# Interface mutations in a minibinder against RecX

Target, the regulatory protein RecX from Chromatiales (possibly a single domain): MDDEKRRRLDCEKRAVGLLARREHSRLELARKLADRGFAADEVDPVLDRLVEEGWQSDRRYAESLIRARAARRYGPDRIANELAQQGVDEGVASEAFAAEPQDWAELAREQLLARFREPPADFPDRARRHRHLVRRGFPPDLSHELAGWWPDEDVGPDFP

Starting binder, 69 residues: MKTRSEIELEILKAILRIVRAGDANGYDAADARKALMEAFKEISSYDQDPEEDREMERFYFGSSKEDLR

Co-folded model of the target and the binder:
Amino acid sequence: MDDEKRRRLDCEKRAVGLLARREHSRLELARKLADRGFAADEVDPVLDRLVEEGWQSDRRYAESLIRARAARRYGPDRIANELAQQGVDEGVASEAFAAEPQDWAELAREQLLARFREPPADFPDRARRHRHLVRRGFPPDLSHELAGWWPDEDVGPDFP
Amino acid sequence: MKTRSEIELEILKAILRIVRAGDANGYDAADARKALMEAFKEISSYDQDPEEDREMERFYFGSSKEDLR
Repeated sequence: MDDEKRRRLDCEKRAVGLLARREHSRLELARKLADRGFAADEVDPVLDRLVEEGWQSDRRYAESLIRARAARRYGPDRIANELAQQGVDEGVASEAFAAEPQDWAELAREQLLARFREPPADFPDRARRHRHLVRRGFPPDLSHELAGWWPDEDVGPDFP
Repeated sequence: MKTRSEIELEILKAILRIVRAGDANGYDAADARKALMEAFKEISSYDQDPEEDREMERFYFGSSKEDLR
């Protein structure tokens, strides 16, 4: 019996099982595998092969994250920061944003409607809304522009 | 002859190909990934990982706590 061969197979099964659940960056996979007790000299060759064979891709991870976070009305600045924390190169992140275009202004408006129940009442309320949008990751200029926004009376309050 | 572990790896790779084909066609792969992983776990004890299952749910759907913020 070849214990090294069995450990390498177990490492690969773990990595592919993680990828089958969702896309992961290379760095995120390496961290999770290390947490499961695999040493770096076991992990790196497995990840090199998974990258070479196309099973792992930082580009696909970035695209998947953008979709998942935009669906929850997070803005691009928060997403970009999360990508950087997961080791995704800035160029790869930029390409992923271009490949997964989002209407960030519309998402910010939807977030305001989800969070607040009435038009902004005064300047302190607009400041709260600006800070909320910035915290959600919307760019500061867009957040400032939309802090005073509220929809027309034409939009029904109880749409399904 | 392939071992059980090698067969399980091949099944996982097949699952990944299927869900990525769905992604490429605009299909929401999150539900497909969940269903296929549940089926795989019924036939294999190796990939019992409830913490990663919960993390997958948070990745796609969030938690109620995050959604309220």

The site is largely helical and rich in arginine and lysine. Binder helix 1 lies along target Lys13, Val16 and Trp55, while helix 2 meets target Leu19 through Glu23. The following loop and helix 3 bring acidic side chains to target Arg14, Arg21, Arg22, Lys32 and Arg36, and also reach target Leu65 and Ala68.

All structures and effects here are computed, and none is measured. Each mutant is a variant of the binder and is compared with its parent, the best design up to that point.

## Helix 1 and its neighbouring target surface

The first mutant combines Leu9 to Tyr, Lys13 to Leu and Gly22 to Ile. In the parent, Leu9 rests on target Glu12, Lys13 and Val16. Binder Lys13 pairs with target Glu12 and touches Val16 and Trp55, while Gly22 has no stable contact. All told, the mutant is predicted to bind more strongly, and it becomes the parent. Tyr9 additionally reaches target Leu9, Leu13 keeps the nonpolar contacts without the salt bridge, and Ile22 stays off the interface. Binder Leu16 also gains target Val16 and Ala20. Fuller hydrophobic coverage may explain the gain, though no single mutation can be credited.

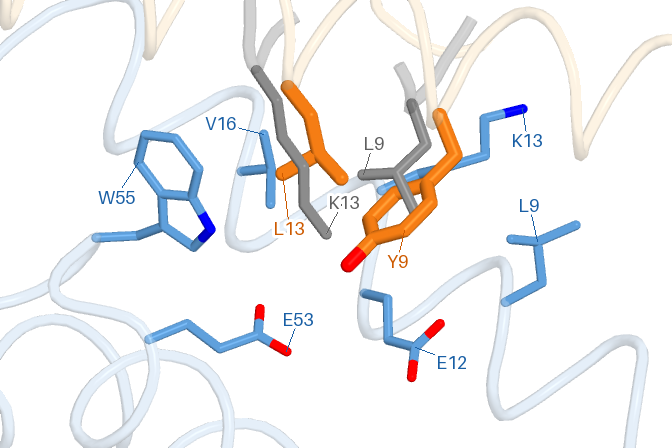
Leu9 to Tyr and Lys13 to Leu beside target Leu9, Glu12, Lys13, Val16 and Trp55, with old side chains gray, new ones orange and target residues blue. In every panel, a dashed line is a polar contact in that particular model; the text follows the consensus of the predictions, so the two can differ.

Arg20 to Tyr comes with Gly62 to Asp. Arg20 bonds to the backbone of target Gly54 and lies against Trp55 and the like-charged Arg60, while the Gly62 backbone bonds to target Arg72. Relative to the parent, the predicted interaction is neither stronger nor weaker, so the parent stays. Tyr20 hydrogen-bonds to target Trp55 and Arg60, but Asp62 only grazes Arg72. Gains and losses may cancel.

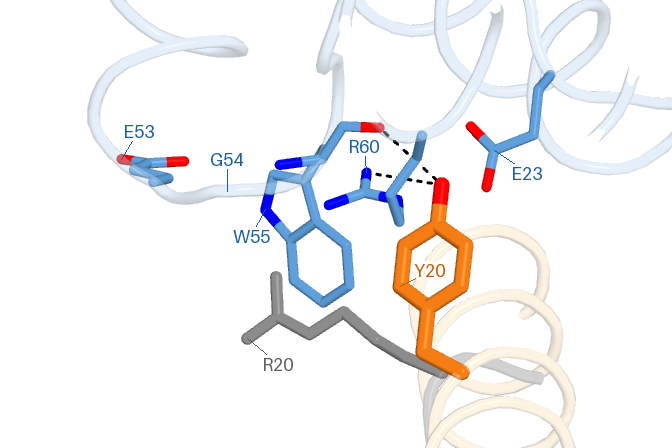
Arg20 to Tyr beside target Gly54, Trp55 and Arg60.

## The Arg21 region and the interface edges

Met37 to Glu is paired with Ser64 to Val. Met37 covers target Ala20 and Arg21, and Ser64 brushes target Tyr74. Should both be adopted, the target is expected to be held more weakly, so neither is kept. Val64 gains contacts with target Arg69, Tyr74 and Arg78, but Glu37 hardly reaches Arg21. The lost methionine packing probably outweighs those additions, and the opposite charge yields no salt bridge in return.

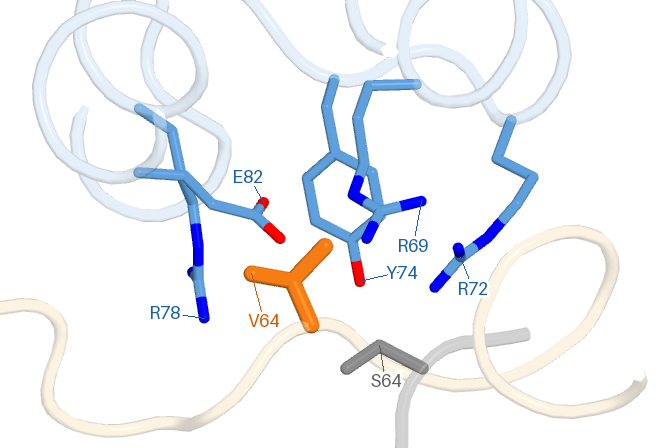
Ser64 to Val beside target Arg69, Tyr74 and Arg78.

Asp49 to Ile and Asp53 to Ser replace residues that form salt bridges, the former with target Arg14 and Arg36, the latter with target Arg21. With this pair, the binder ends up binding worse in the prediction, and the parent stays. Ile49 rests on target Arg36, Ser53 scarcely meets Arg21, and binder Asp47 also lets go of Arg21. Removing negative charge from so basic a surface is a likely cause.

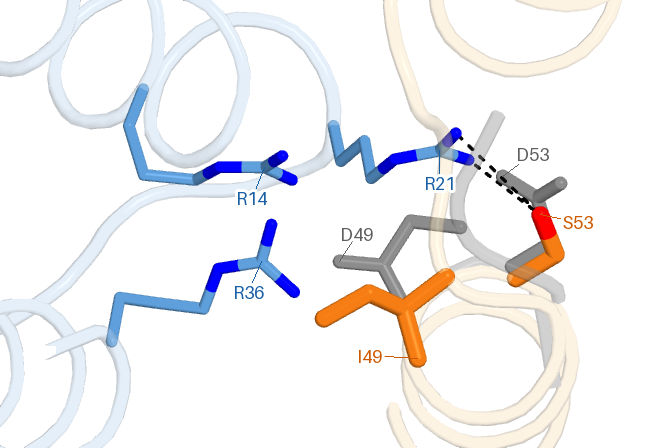
Asp49 to Ile and Asp53 to Ser beside target Arg14, Arg21 and Arg36.

The next mutant carries Ser5 to Tyr, Tyr60 to Gln and Leu68 to Trp. Ser5 skims target Leu9 and Lys13, Tyr60 lies against target Arg22, and Leu68 has no lasting contact. All told, predicted binding is far weaker, and the mutant is dropped. Tyr5 meets target Arg6 and Trp68 grazes target Arg72, while Gln60 loses touch with the target. Aromatic rings pack well against arginine, so uncovering Arg22 is a plausible, though not isolated, cause.

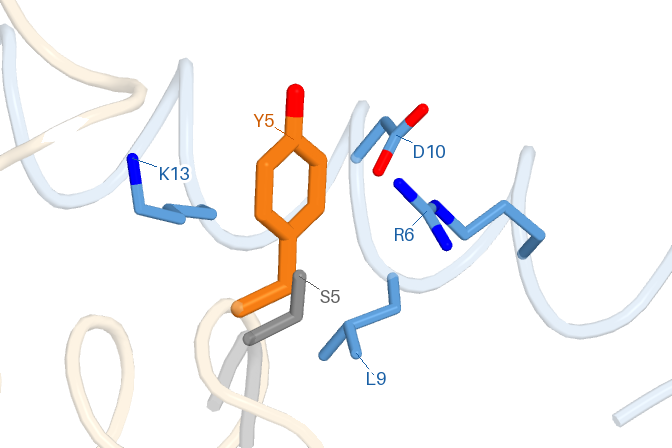
Ser5 to Tyr beside target Arg6, Leu9, Asp10 and Lys13.

Asp23 to Glu accompanies Ala30 to Val. Binder Asp23 sits near the like-charged target Glu23, and Ala30 makes no stable contact. Relative to the parent, the pair makes the computed interaction stronger, and both mutations are carried forward. The new glutamate still faces the same negative charge, and Val30 remains off the target. Elsewhere, binder Phe59 gains packing with target Tyr61 and a backbone hydrogen bond to Arg69, while binder Asp47 releases target Arg21. Contacts at the mutated positions do not explain the improvement.

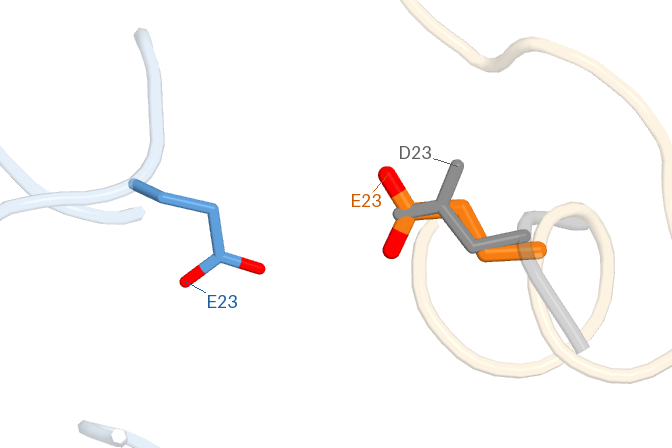
Asp23 to Glu beside target Glu23.

Leu68 to Asn and Arg69 to Glu alter the binder's C-terminus, where Leu68 has no regular partner and the Arg69 backbone bonds to target Arg136. Should these be adopted, the target is predicted to be held about equally tightly, so the parent stays. Asn68 finds no partner either, and the Glu69 backbone bonds to target His132. A contact made through the backbone may be fairly indifferent to side-chain charge.

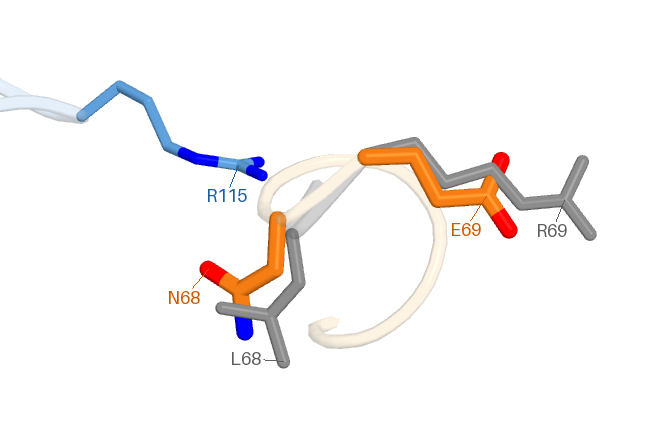
Leu68 to Asn and Arg69 to Glu with target Arg115.

## The faces of helices 1 and 3

Ser5 to Met, Leu16 to Met and Phe59 to Gln come together. Ser5 hydrogen-bonds to target Lys13, Leu16 contacts target Val16, Leu19, Ala20 and Trp55, and Phe59 sits among target Arg22, Tyr61, Leu65 and Ala68. As for this combination, the modelled binder ends up binding worse, and it is set aside. Met5 gains packing around target Leu9, but Met16 loses Val16, and Gln59 trades the ring's contacts for a hydrogen bond to target Ser64. Reduced nonpolar packing at positions 59 and 16 is the likely cost.

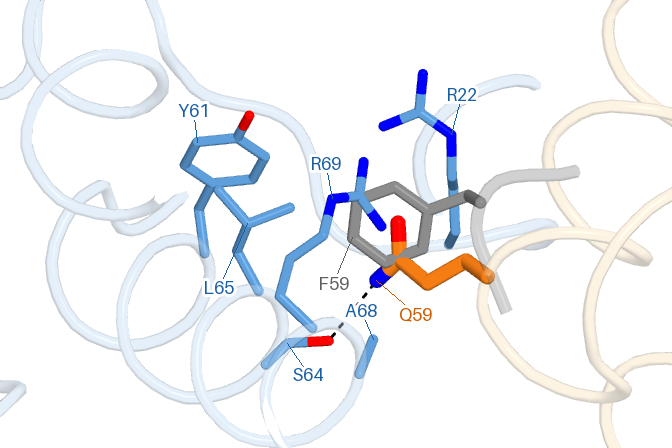
Phe59 to Gln beside target Arg22, Tyr61, Ser64, Leu65 and Ala68.

Tyr9 to Glu is combined with Met56 to Tyr. Tyr9 spans target Leu9, Glu12, Lys13 and Val16, and Met56 rests on target Arg21. All told, the mutant is computed to bind far more weakly and is not kept. Tyr56 still covers Arg21, whereas Glu9 loses target Leu9 and Val16 and puts its charge beside Glu12. Binder Leu12 and Leu16 also lose target Val16. Repulsion and loosened helix 1 packing probably contribute.

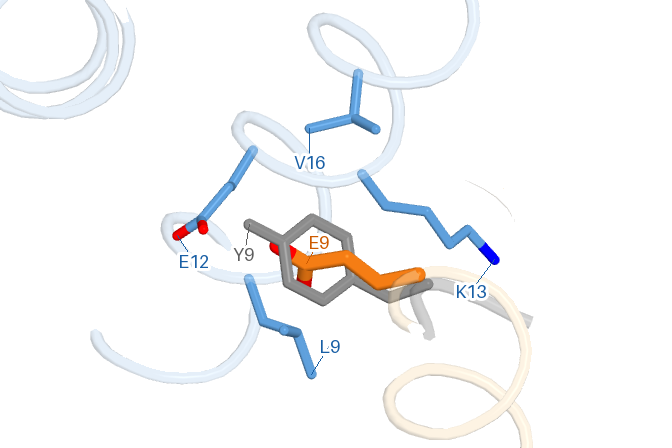
Tyr9 to Glu beside target Leu9, Glu12, Lys13 and Val16.

Arg20 to His and Met56 to Phe change residues lying against target Arg60 and Arg21, respectively. Relative to the parent, the predicted interaction is essentially unchanged, and neither is retained. His20 settles on target Trp55, and Phe56 keeps the Arg21 contact. Binder Asp49 loses its salt bridges, perhaps offset by binder Glu52 pairing with target Arg14. A ring appears tolerable at position 56, which points toward Glu9 as the larger problem in the preceding mutant.

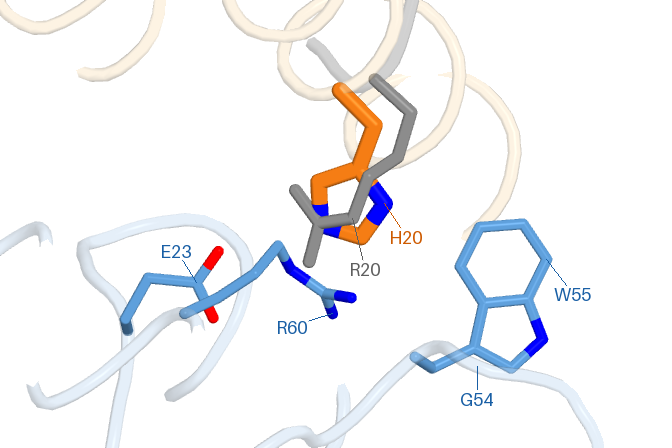
Arg20 to His beside target Gly54, Trp55 and Arg60.

Arg20 to Lys and Phe59 to Trp vary the contacts with target Arg60 and with the patch around target Leu65. Should they be adopted, the target is expected to be held about as tightly as before, and the parent stays. Lys20 remains near target Arg60, touches Trp55 and bonds to the Gly54 backbone. Trp59 keeps the phenylalanine's packing partners and hydrogen-bonds to target Ser64, although the backbone bond to Arg69 goes. The patch seems to accept a larger aromatic group.

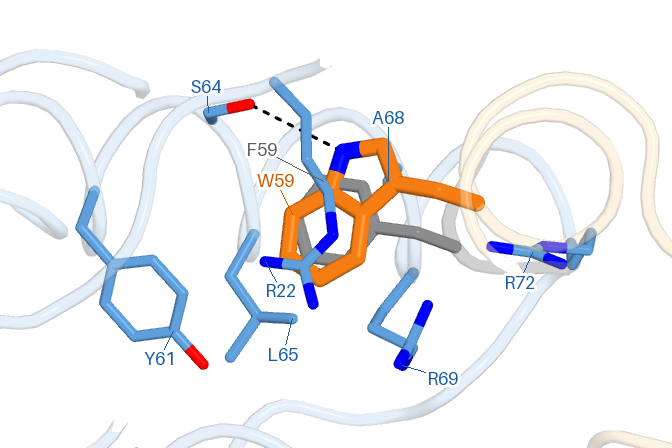
Phe59 to Trp beside target Arg22, Tyr61, Ser64, Leu65 and Ala68.

Another mutant joins Glu8 to Arg, Leu16 to Phe and Glu52 to Arg. Glu8 pairs with target Lys13, and Leu16 sits among target Val16, Leu19, Ala20 and Trp55. Glu52 pairs with target Lys32 while touching Leu18 and Arg21. With these mutations, the binder is predicted to end up binding far worse, and they are discarded. No reliable bound arrangement emerges, so new contacts cannot be assigned. Charge reversal opposite the lysines and crowding at position 16 are both possible causes.

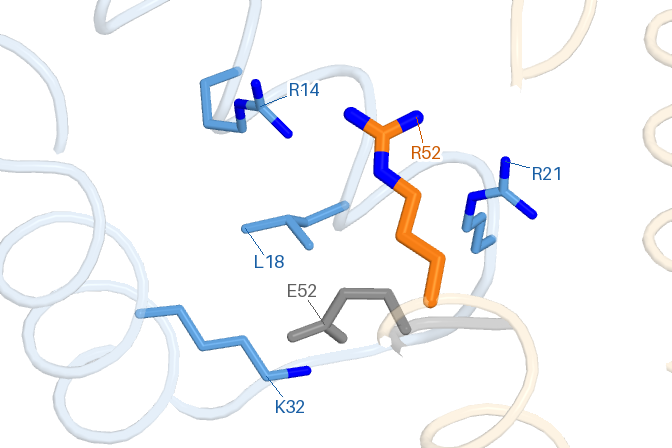
Glu52 to Arg with target Arg14, Leu18, Arg21 and Lys32.

Arg20 to Ile, Asp53 to Trp and Phe59 to Trp affect, in turn, the contact with target Arg60, the salt bridge to Arg21 and the packing around Leu65. All told, the mutant binds no differently in the prediction, so the parent remains. Ile20 lies on target Trp55 and Arg60, and Trp59 occupies much the same patch as before. Trp53 only brushes target Arg21, but binder Glu52 takes over the salt bridge, which may explain why Asp53 is dispensable here.

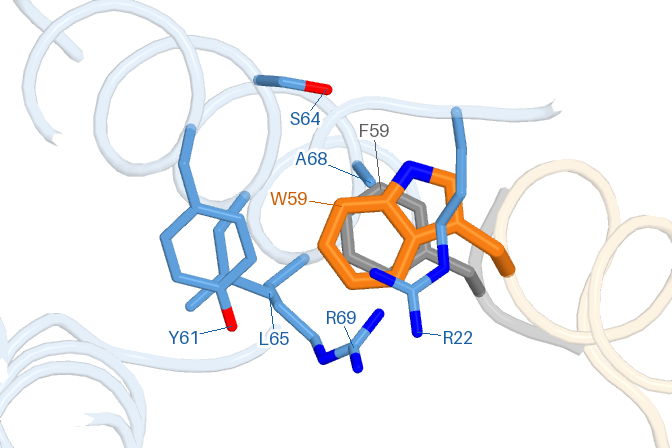
Phe59 to Trp beside target Arg22, Tyr61, Ser64 and Leu65.

Tyr9 to Leu and Val30 to Ala restore starting residues, alongside Met56 to Arg. Tyr9 covers target Leu9, Glu12, Lys13 and Val16, Val30 has no stable contact, and Met56 touches target Arg21. Relative to the parent, the set makes the modelled interaction weaker and is not adopted. Binder Leu9 lacks the contact with target Lys13. Arg56 lies on target Arg21 and bonds to its backbone, but adds positive charge to a basic region. Either the smaller side chain or the added charge could be responsible.

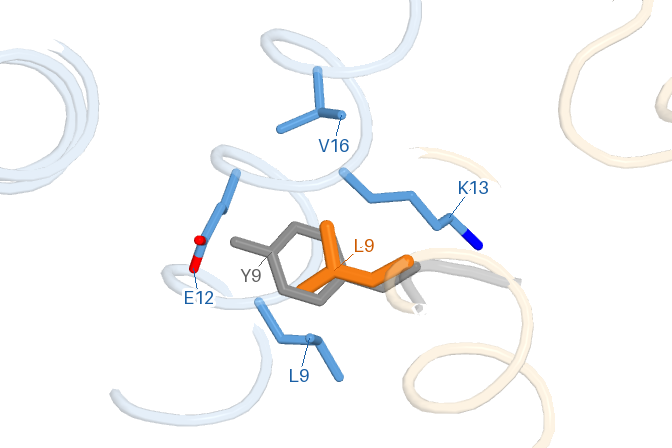
Tyr9 to Leu beside target Leu9, Glu12, Lys13 and Val16.

Leu12 to Tyr and Leu13 to Ile are tested with Phe59 to Ser. Leu12 touches target Val16 and Gly17, Leu13 touches target Val16 and Trp55, and Phe59 occupies the target's Leu65 patch. Should all be adopted, the target is expected to be held more weakly, so the parent stays. Tyr12 extends to target Lys13 and Ala20 and Ile13 keeps the same partners, but Ser59 makes only glancing contact. As with Gln59, loss of the ring is the probable cost.

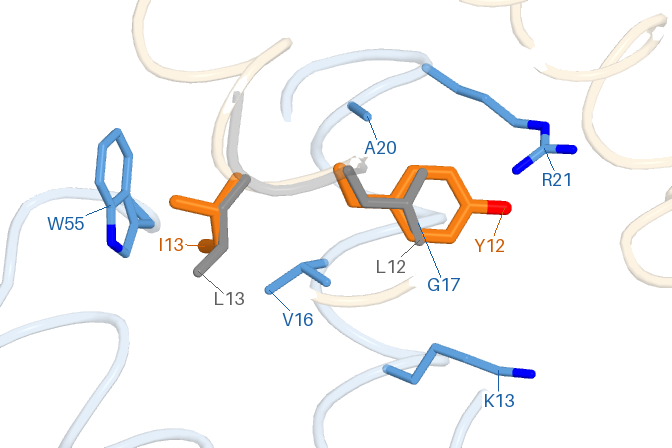
Leu12 to Tyr and Leu13 to Ile beside target Lys13, Val16, Gly17, Ala20 and Trp55.

## Helix 2 and outlying positions

Tyr9 to Phe, Arg33 to Met and Asp53 to Leu are made together. Tyr9 lies along the target helix from Leu9 to Val16, and Asp53 pairs with target Arg21. Arg33 bonds to the backbone of target Leu19 and Ala20, rests on Arg22 and pairs with Glu23. As for this mutant, predicted binding ends up far worse, and it is rejected. Its placement on the target is too uncertain to give contacts. Methionine cannot reproduce the polar network of Arg33, making that loss the leading suspect, since Phe9 keeps a ring and an earlier mutant tolerates losing Asp53.

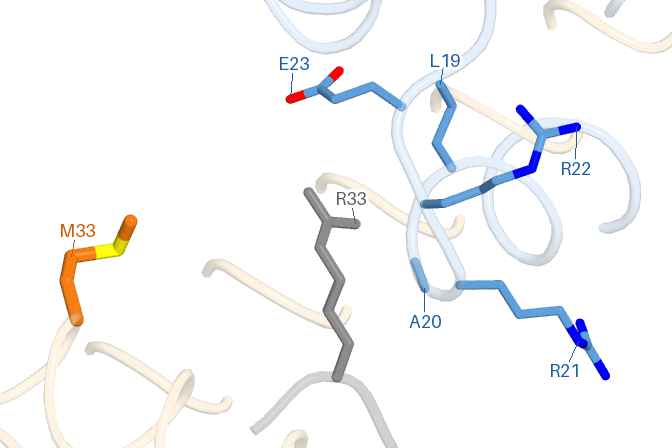
Arg33 to Met, overlaid on the parent's pose, beside target Leu19, Ala20, Arg22 and Glu23.

Asp28 to Ser, Val30 to Ala and Leu68 to Asn all replace residues without a persistent target contact. All told, the mutant is computed to bind about as well as the parent, which is retained. Asn68 hydrogen-bonds to target Arg73, while Ser28 and Ala30 stay off the interface. Binder Phe59 loses target Tyr61 and Arg69, and binder Glu66 loses its salt bridge to target Arg72. The result hints that Val30 matters little, although the accompanying mutations could mask an effect.

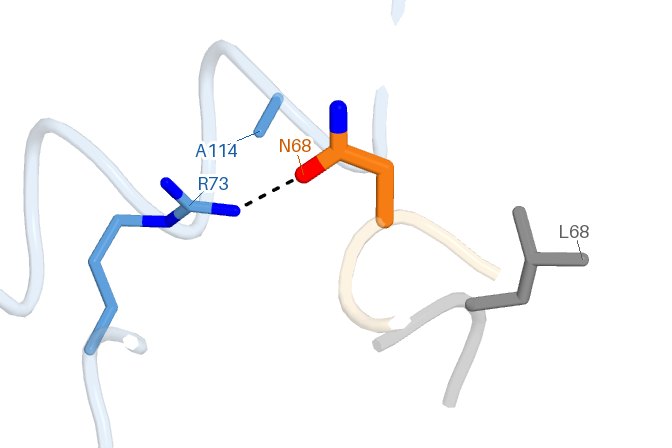
Leu68 to Asn, with the parent overlaid on the mutant's pose, beside target Arg73 and Ala114.

## The whole interface

The best design carries Leu9 to Tyr, Lys13 to Leu, Gly22 to Ile, Asp23 to Glu and Ala30 to Val. It is predicted to bind far better than the starting binder, and its interface is modelled with confidence.

Final binder: MKTRSEIEYEILLAILRIVRAIEANGYDAVDARKALMEAFKEISSYDQDPEEDREMERFYFGSSKEDLR

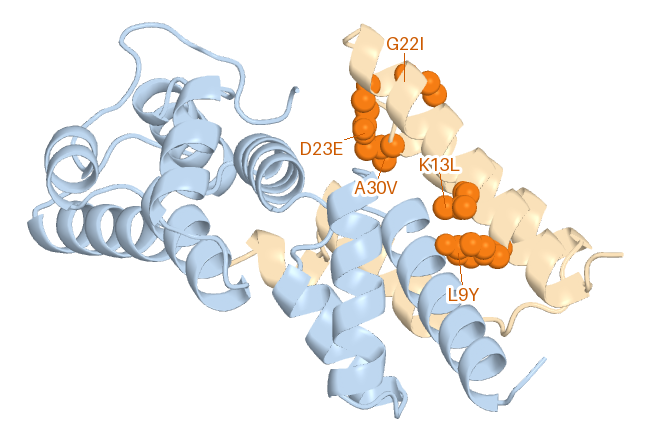
The final complex, with the target pale blue, the binder pale orange and side chains that differ from the start as orange spheres.

The predictions favor a hydrophobic helix 1 face, with Tyr9 and leucines 12, 13 and 16 covering the surface around target Val16 and Trp55. They also favor an aromatic residue at binder position 59, either Phe or Trp, against target Arg22, Tyr61 and Leu65. Between these patches, the better designs keep Arg33 for its backbone hydrogen bonds and salt bridge, Met37 and a nonpolar residue at position 56 on target Arg21, and Tyr60 on target Arg22. Acidic residues at binder position 8 and around 49 to 55 complement the basic surface, although individual salt bridges can be exchanged.

Binder position 20 and the C-terminal residue accept substitutions with little predicted change. The changes to avoid are acid at position 9 or 37, a polar nonaromatic residue at 59 or 60, loss of Arg33, and added positive charge or wholesale loss of acids opposite the target's basic residues. Because every mutant combines mutations, each of these preferences remains an inference.